# Redesigning a nanobody against a bacterial acyl-CoA thioesterase

Our target is an acyl-CoA thioesterase from bacteria: MTPASIQVRLTDIDILGHVNNAIYLSYFEMTRIHYFNQLVGPDWDWMENGVVLVQNKVNYLLPIFLYDAPQIHMHCIHIGNKSFTLSYEVFVNGQLKTTGKSILVGFNAKKHQSIEIPEDMRTALLKLRQKQ

The starting nanobody, numbered sequentially along the chain: QVQLVESGGGLVQPGGSLRLSCVDSRSIISRYLSNWYRQAPGKERELVAALPPYGGTGYADSVKGRFTISRDNAKNTVYLQMRDLKPEDTAVYYCNLFDVEGMKDGPWGQGTQVTVSS

Predicted complex (target, then binder):
């Protein structure tokens, strides 16, 4: 699967001239959408078999600037019964700028309940785990 | 302190190939951002390739398509496979580990010389 290509927008930039720390979370969300659209398709029922984000961690190694074209790789590094952990690797011109992690929990939005990860989603997550 | 050991450098003709290796006897290399840098005489050290703990790869534009970074977890070794070598690739090549979670630079090796000449 291809990494997510991110367009840095002027509104992403803080007073210091680099991407605002909080905007990276939006980039990670766009990255999740990019990968999951490829894995489960655009018609996946996120209300019935959705997820909720319960934790993010971001390591800001080097700044990203307006004219950079970041590429974000995503991997699944842990799969539990109801939860999973995603990693993000943000590259600009071959240089790693940012790493991140998200912990997500399976969630039925209609019933307002956590759920076990559906088997189709588990299969998709395993494809993101089988690297190297 | 733990010290990385690079190997696999040497003299090669243009168009040739070399495979550099980097081992560390104490560290679990797969837990680190693994980097290859190079430094030619009179030039600044430059990043050549990067391999984060969970995957993804980054390359300098000058080596893209010719160099491949990889890791063998069983051998606790990082590799740099260099193909289609050019005189401009002549440099001392350094392996480096960076602890992303601790935001801490790890060990550097002493370097291995790569010389590309006819």
């Amino acid at each position: 699967m291809t990494p997510a290509s991110i367009q840095v927008r002027l509104t992403d930039i803080d007073i210091l001239g680099h991407v605002n720390n909080a905007i990276y979370l939006s980039y990670f969300e766009m990255t999740r959408i990019h990968y999951f659209n490829q894995l489960v398709g655009p018609d996946w029922d996120w209300m019935e078999n959705g997820v909720v984000l319960v934790q993010n961690k971001v390591n800001y190694l080097l700044p990203i600037f307006l004219y950079d074209a970041p590429q974000i790789h995503m991997h699944c590094i842990h799969i539990g019964n109801k939860s999973f952990t995603l990693s993000y690797e943000v590259f600009v011109n071959g240089q790693l700028k940012t790493t991140g992690k998200s912990i997500l929990v399976g969630f039925n939005a209609k019933k307002h309940q956590s759920i076990e990860i559906p088997e189709d989603m588990r299969t998709a997550l395993l494809k993101l785990r089988q690297k190297q | 302190q733990v010290q990385l050991v690079e190997s696999g450098g040497g003299l090669v003709q243009p168009g040739g190939s070399l495979r550099l290796s980097c081992v560390d006897s104490r560290s679990i290399i797969s837990r680190y951002l693994s980097n290859w840098y190079r430094q030619a005489p009179g030039k600044e050290r430059e990043l050549v390739a990067a391999l984060p703990p969970y995957g993804g790869t980054g390359y300098a534009d000058s080596v893209k398509g010719r160099f491949t970074i990889s890791r063998d977890n069983a051998k606790n070794t990082v590799y740099l496979q260099m193909r289609d070598l050019k005189p401009e690739d002549t440099a001392v090549y350094y392996c480096n580990l960076f602890d992303v979670e601790g935001m801490k630079d790890g060990p550097w090796g002493q370097g291995t010389q790569v010389t590309v000449s006819s």

Every effect on binding reported here comes from a computed interface score on modelled structures, not from an experiment.

## Trial 1: T to F at position 57

With T to F at position 57 applied, binding to the target is presumably much reduced. In the parent, T57 sits in CDR2 and makes only light contact with the target's H73 and F91. The mutant has no reliably predicted pose, so there are no new contacts to read, and the old ones don't explain the size of the drop. The starting design remains the parent.

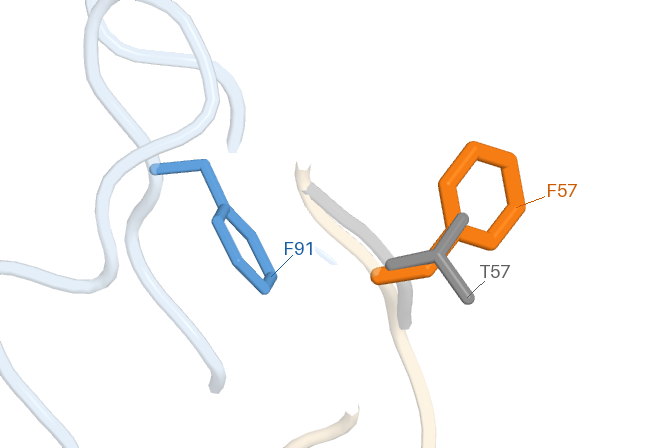
T to F at position 57, laid onto the parent's pose, with the old side chain in gray, the new one in orange and the target's F91 in blue. Each close-up shows one of several predicted models, with close polar atoms joined by dashes; the description keeps to bonds found in a majority of the models.

## Trial 2: Y to F at position 54

With Y to F at position 54, the binder is expected to bind far less tightly. Y54, also in CDR2, hydrogen-bonds through its backbone to the target's H75, while its ring rests against I77, S87 and K101. The mutation removes just one hydroxyl, yet the model no longer settles on a dependable pose. Perhaps that polar group matters beside S87 and K101, though the parent's contacts show no hydrogen bond from it. The parent stays.

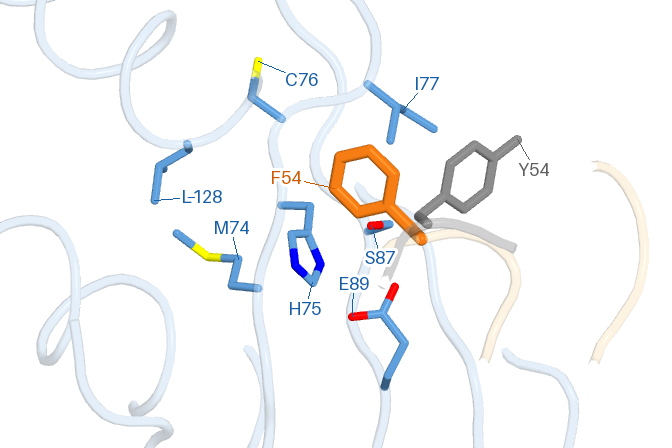
Y to F at position 54, laid onto the parent's pose, near the target's H75, I77, S87 and E89.

## Trial 3: P to S at position 53

It is P to S at position 53 whose consequences for binding are reported here: by prediction, binding worsens greatly. P53 is a CDR2 residue with no lasting contact to the target, so no direct interaction is being lost. The mutant's pose can't be trusted either. One possible reason is that proline stiffens the loop and serine doesn't, but the contacts can't confirm it. We keep the same parent.

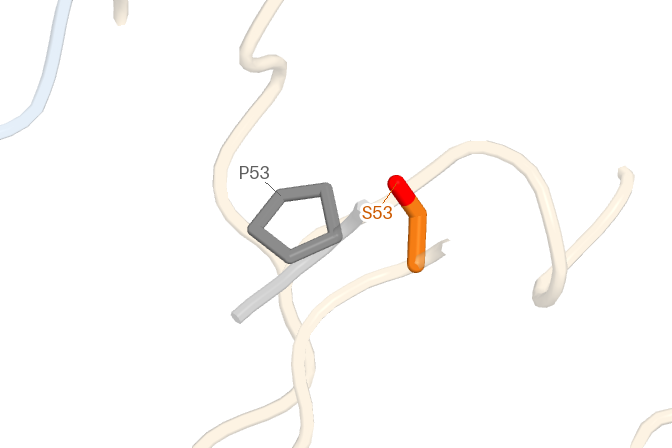
P to S at position 53, with no target residue close enough to be drawn.

## Trial 4: G to V at position 55

With G to V at position 55 applied, binding to the target is presumably cut sharply. G55 lies in CDR2, lightly touching the target's H75, E89 and Q132. Valine puts a branched, greasy side chain where there was none, among polar neighbors, and the prediction loses its grip on the pose. Bulk and poor polarity match are both plausible culprits. The parent is unchanged.

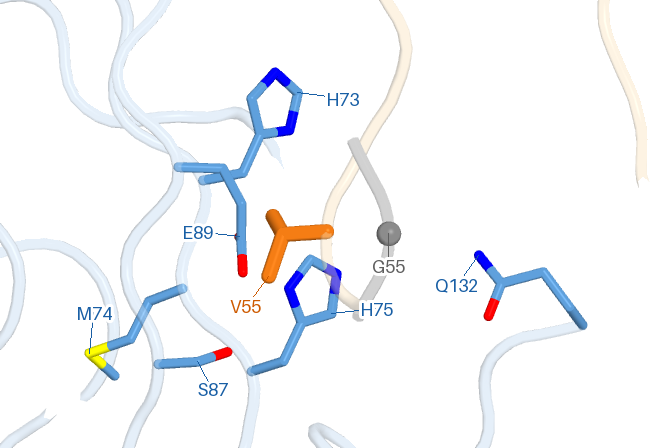
G to V at position 55, laid onto the parent's pose, near the target's H75, S87, E89 and Q132.

## Trial 5: P to G at position 52

With P to G at position 52, the binder is expected to bind more tightly. P52, in CDR2, packs against the target's E89, F91 and L96; G52 keeps only slight contact with E89 and F91. The gains appear at its neighbors: Y54 now packs against E89 and adds a backbone hydrogen bond to it, and framework residue L47 reaches G94. On the other side of the ledger, E101 in CDR3 loses its salt bridge with the target's K101. A smaller residue at 52 may simply give Y54 room to engage E89. This mutant becomes the parent.

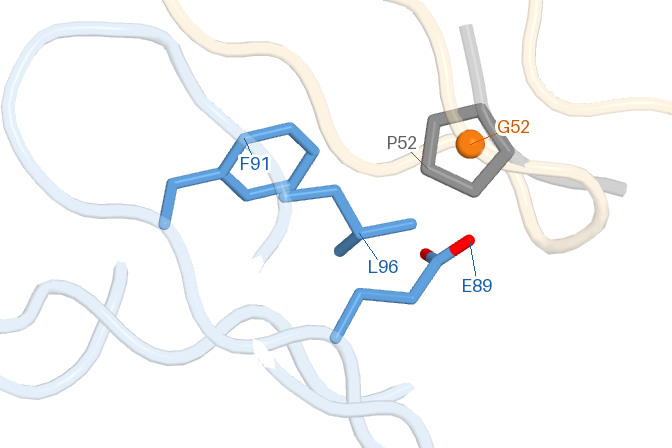
P to G at position 52, with the target's E89, F91 and L96.

## Trial 6: G to M at position 52

It is G to M at position 52 whose consequences for binding are reported here: binding is predicted to worsen greatly. We're at the same CDR2 position, where G52 lightly touches E89 and F91. Methionine is long and greasy, and might be hoped to cover F91 and L96, but the mutant yields no trustworthy pose. Its bulk is the likeliest problem. The parent, with G52, stands.

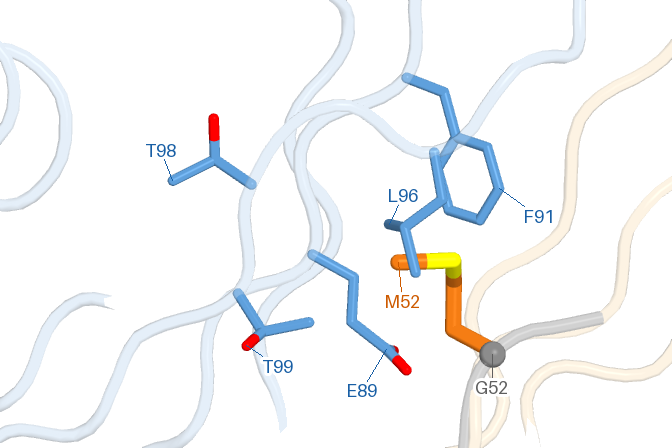
G to M at position 52, laid onto the parent's pose, near the target's E89, F91, L96 and T99.

## Trial 7: A to G at position 50

With A to G at position 50 applied, binding to the target is presumably maintained. A50, at the CDR2 edge of the interface, has loose contact with the target's F91 and G94, and G50 has the same. Only a methyl group is gone, and it seems to contribute little. With no gain to carry forward, the parent keeps its alanine.

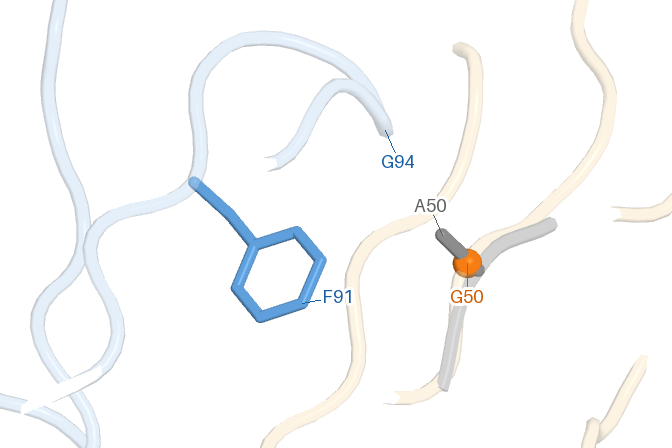
A to G at position 50, with the target's F91 and G94.

## Trial 8: L to R at position 33

With L to R at position 33, the binder is expected to bind less tightly. L33, in CDR1, packs against the target's L96, one greasy side chain on another. R33 still packs there, and its side chain even gains a hydrogen bond to the backbone of L96. Elsewhere, E101 of the binder gives up a hydrogen bond to the target's N59. The new bond probably doesn't repay the cost of placing a charge against leucine. The parent holds its place.

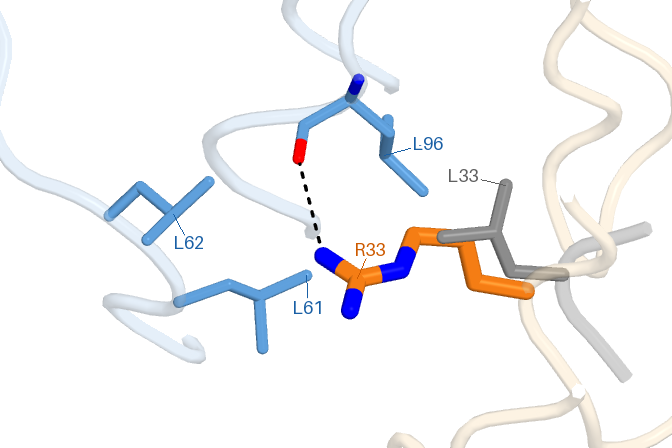
L to R at position 33, with the target's L61, L62 and L96.

## Trial 9: G to A at position 58

It is G to A at position 58 whose consequences for binding are reported here: binding is predicted to worsen. G58, in CDR2, lies lightly against the target's F91 and G94, and A58 packs on both more firmly. So local contact goes up, but Y54 loses its hydrogen bond to the target's K101. That loss may outweigh a methyl group's worth of packing. The parent remains.

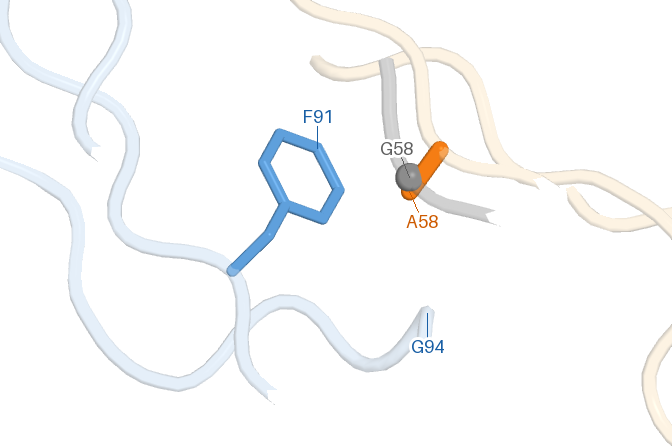
G to A at position 58, with the target's F91 and G94.

## Trial 10: G to S at position 52

With G to S at position 52 applied, binding to the target is presumably far weaker. Where G52 has only slight contact with E89 and F91, S52 hydrogen-bonds to E89. That looks like a gain, but the nanobody is now modelled in a different pose, so a contact-by-contact comparison says little. One new hydrogen bond evidently doesn't rescue the prediction. G52 stays in the parent.

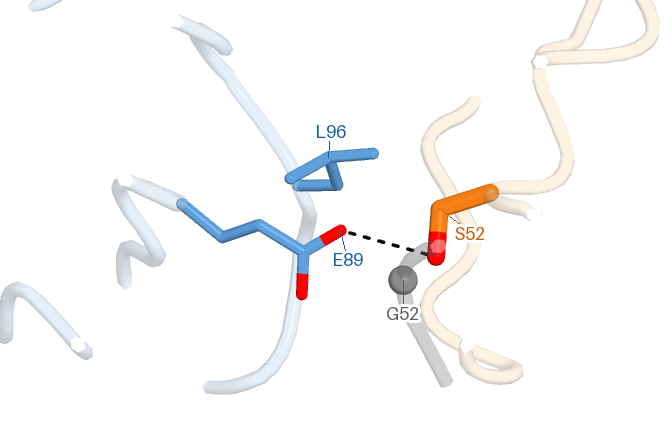
G to S at position 52, with the target's E89 and L96.

## Trial 11: G to F at position 58

With G to F at position 58, the binder is expected to bind much less tightly. In place of the light contact G58 has with F91 and G94, F58 packs against the target's N93 and G94. Meanwhile L47 loses its packing on Q95, and Y54 loses its hydrogen bond to K101. A large ring here plausibly pushes neighboring contacts out of place. The parent is retained.

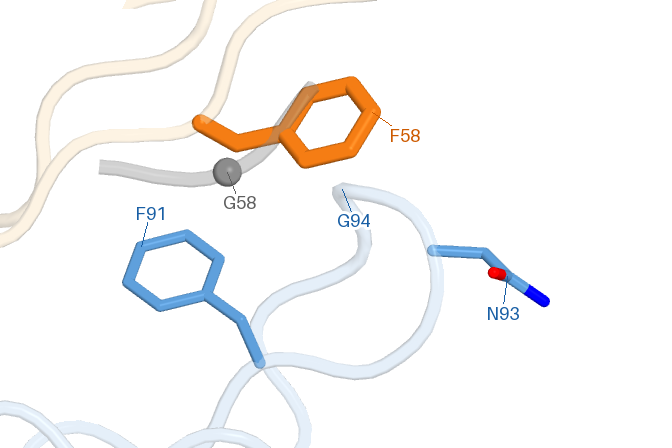
G to F at position 58, with the target's F91, N93 and G94.

## Trial 12: Y to R at position 54

It is Y to R at position 54 whose consequences for binding are reported here: by prediction, binding worsens greatly. In the parent, Y54 has backbone hydrogen bonds to H75 and E89, packs on I77, S87, E89 and K101, and hydrogen-bonds to K101. R54 keeps the backbone bonds and the packing on I77 and E89, but loses its contacts with S87 and K101. In CDR3, V100 drops its packing on N59 and T99, and E101 its hydrogen bond to N59. Arginine's positive charge near the target's K101 is a likely reason for the fall. The parent keeps Y54.

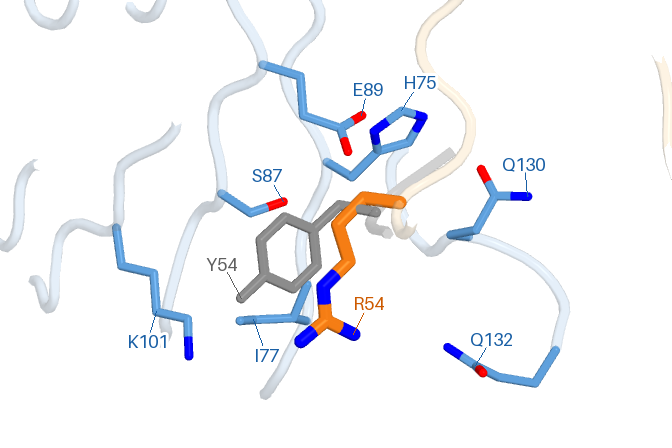
Y to R at position 54, near the target's H75, S87, E89 and K101.

## Trial 13: G to R at position 55

With G to R at position 55 applied, binding to the target is presumably reduced. G55 lightly touches H75, E89 and Q130; R55 packs on Q132 instead. The binder's E101 also loses its hydrogen bond to N59. The long side chain finds a polar partner, but that probably doesn't offset what is lost elsewhere. No change to the parent.

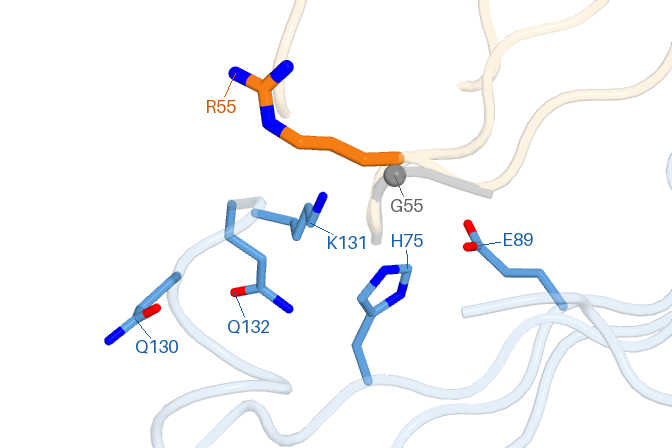
G to R at position 55, with the target's H75, E89, Q130 and Q132.

## Trial 14: T to F at position 57

With T to F at position 57, the binder is expected to bind more tightly. This is the mutation from the first trial, now made in a parent that carries G52 instead of P52. T57 has a backbone hydrogen bond to the target's H73. F57 keeps it and adds packing on H73, while V100 loses its packing on N59. Contact between two aromatic rings is a reasonable source of the gain. Why the same mutation fares so badly beside P52 is not something the contacts reveal. This mutant is the new parent, with G52 and F57 together.

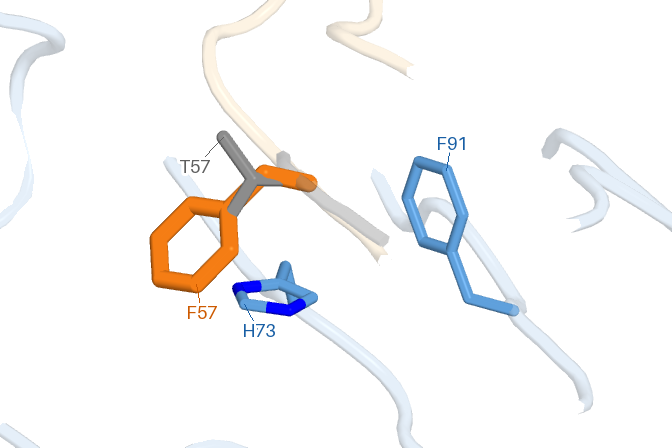
T to F at position 57, with the target's H73 and F91.

## Trial 15: L to F at position 33

It is L to F at position 33 whose consequences for binding are reported here: binding is predicted to worsen greatly. L33 packs on L96 alone, whereas F33 packs on E89, F91, L96 and T99, and V100 regains N59. On a count of contacts, that should help. But Y54 loses its backbone hydrogen bond to E89, perhaps because the larger ring crowds the region around that residue. The parent keeps L33.

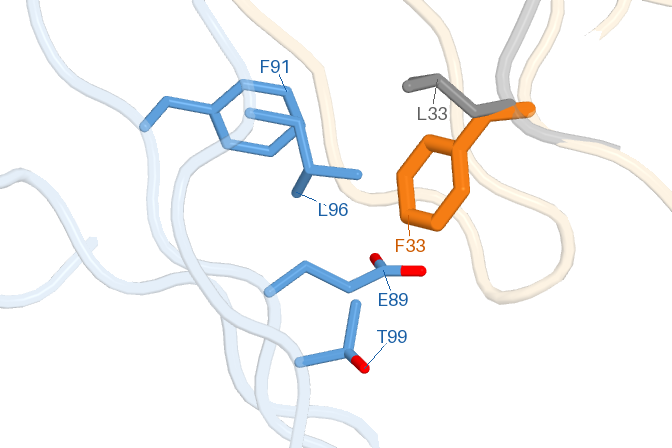
L to F at position 33, with the target's E89, F91, L96 and T99.

## Trial 16: Y to R at position 59

With Y to R at position 59 applied, binding to the target is presumably about the same. Y59, in CDR2, meets the target through a hydrogen bond between its backbone and that of G94, and R59 makes the same bond. Neither side chain shows a contact of its own, which fits the flat result. The parent goes forward unchanged.

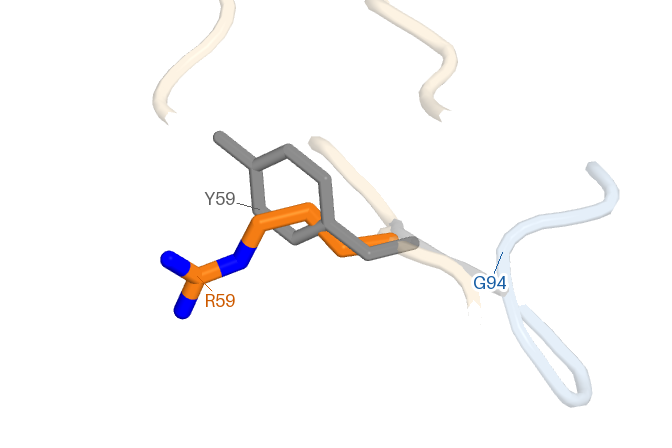
Y to R at position 59, with the target's G94.

## The final design

The best design carries two mutations, P to G at position 52 and T to F at position 57. It is predicted to bind far better than the starting nanobody, with moderate confidence in its modelled interface: QVQLVESGGGLVQPGGSLRLSCVDSRSIISRYLSNWYRQAPGKERELVAALGPYGGFGYADSVKGRFTISRDNAKNTVYLQMRDLKPEDTAVYYCNLFDVEGMKDGPWGQGTQVTVSS

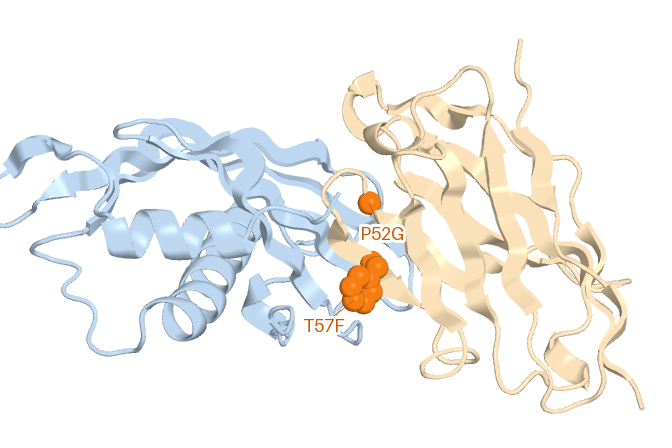
The whole final complex, target in pale blue and binder in pale orange, with the changed side chains as orange spheres.

## What this target wants from a binder

The predictions favor a CDR2 that lies close to the target, with small residues around a few well-placed aromatic ones. Y54 is central: its backbone bonds to H75 and E89, and its side chain meets S87, E89 and K101. Both replacements, phenylalanine and arginine, are predicted to be much worse, so keep tyrosine, and be wary of positive charge near K101.

Position 52 favors glycine over proline, serine and methionine. Glycine is also preferred at 55 and 58, where every larger residue tried is predicted to weaken binding. Position 57 favors phenylalanine against H73, but only the version with G52 does well, so treat the two as a pair.

In CDR1, L33 suits L96: arginine brings an unwelcome charge, and phenylalanine does worse despite touching more. Positions 50 and 59 look tolerant of the one change tried at each. In CDR3, E101 pairs with the target's K57, while V100 and M103 pack on L61. None of these three was varied, so keeping an acid and two greasy side chains there is a sensible default, not a tested rule.

Finally, extra local contact is a poor guide by itself. Several mutants gain packing or a hydrogen bond at the changed position and are still predicted to bind less well, often with contacts lost elsewhere.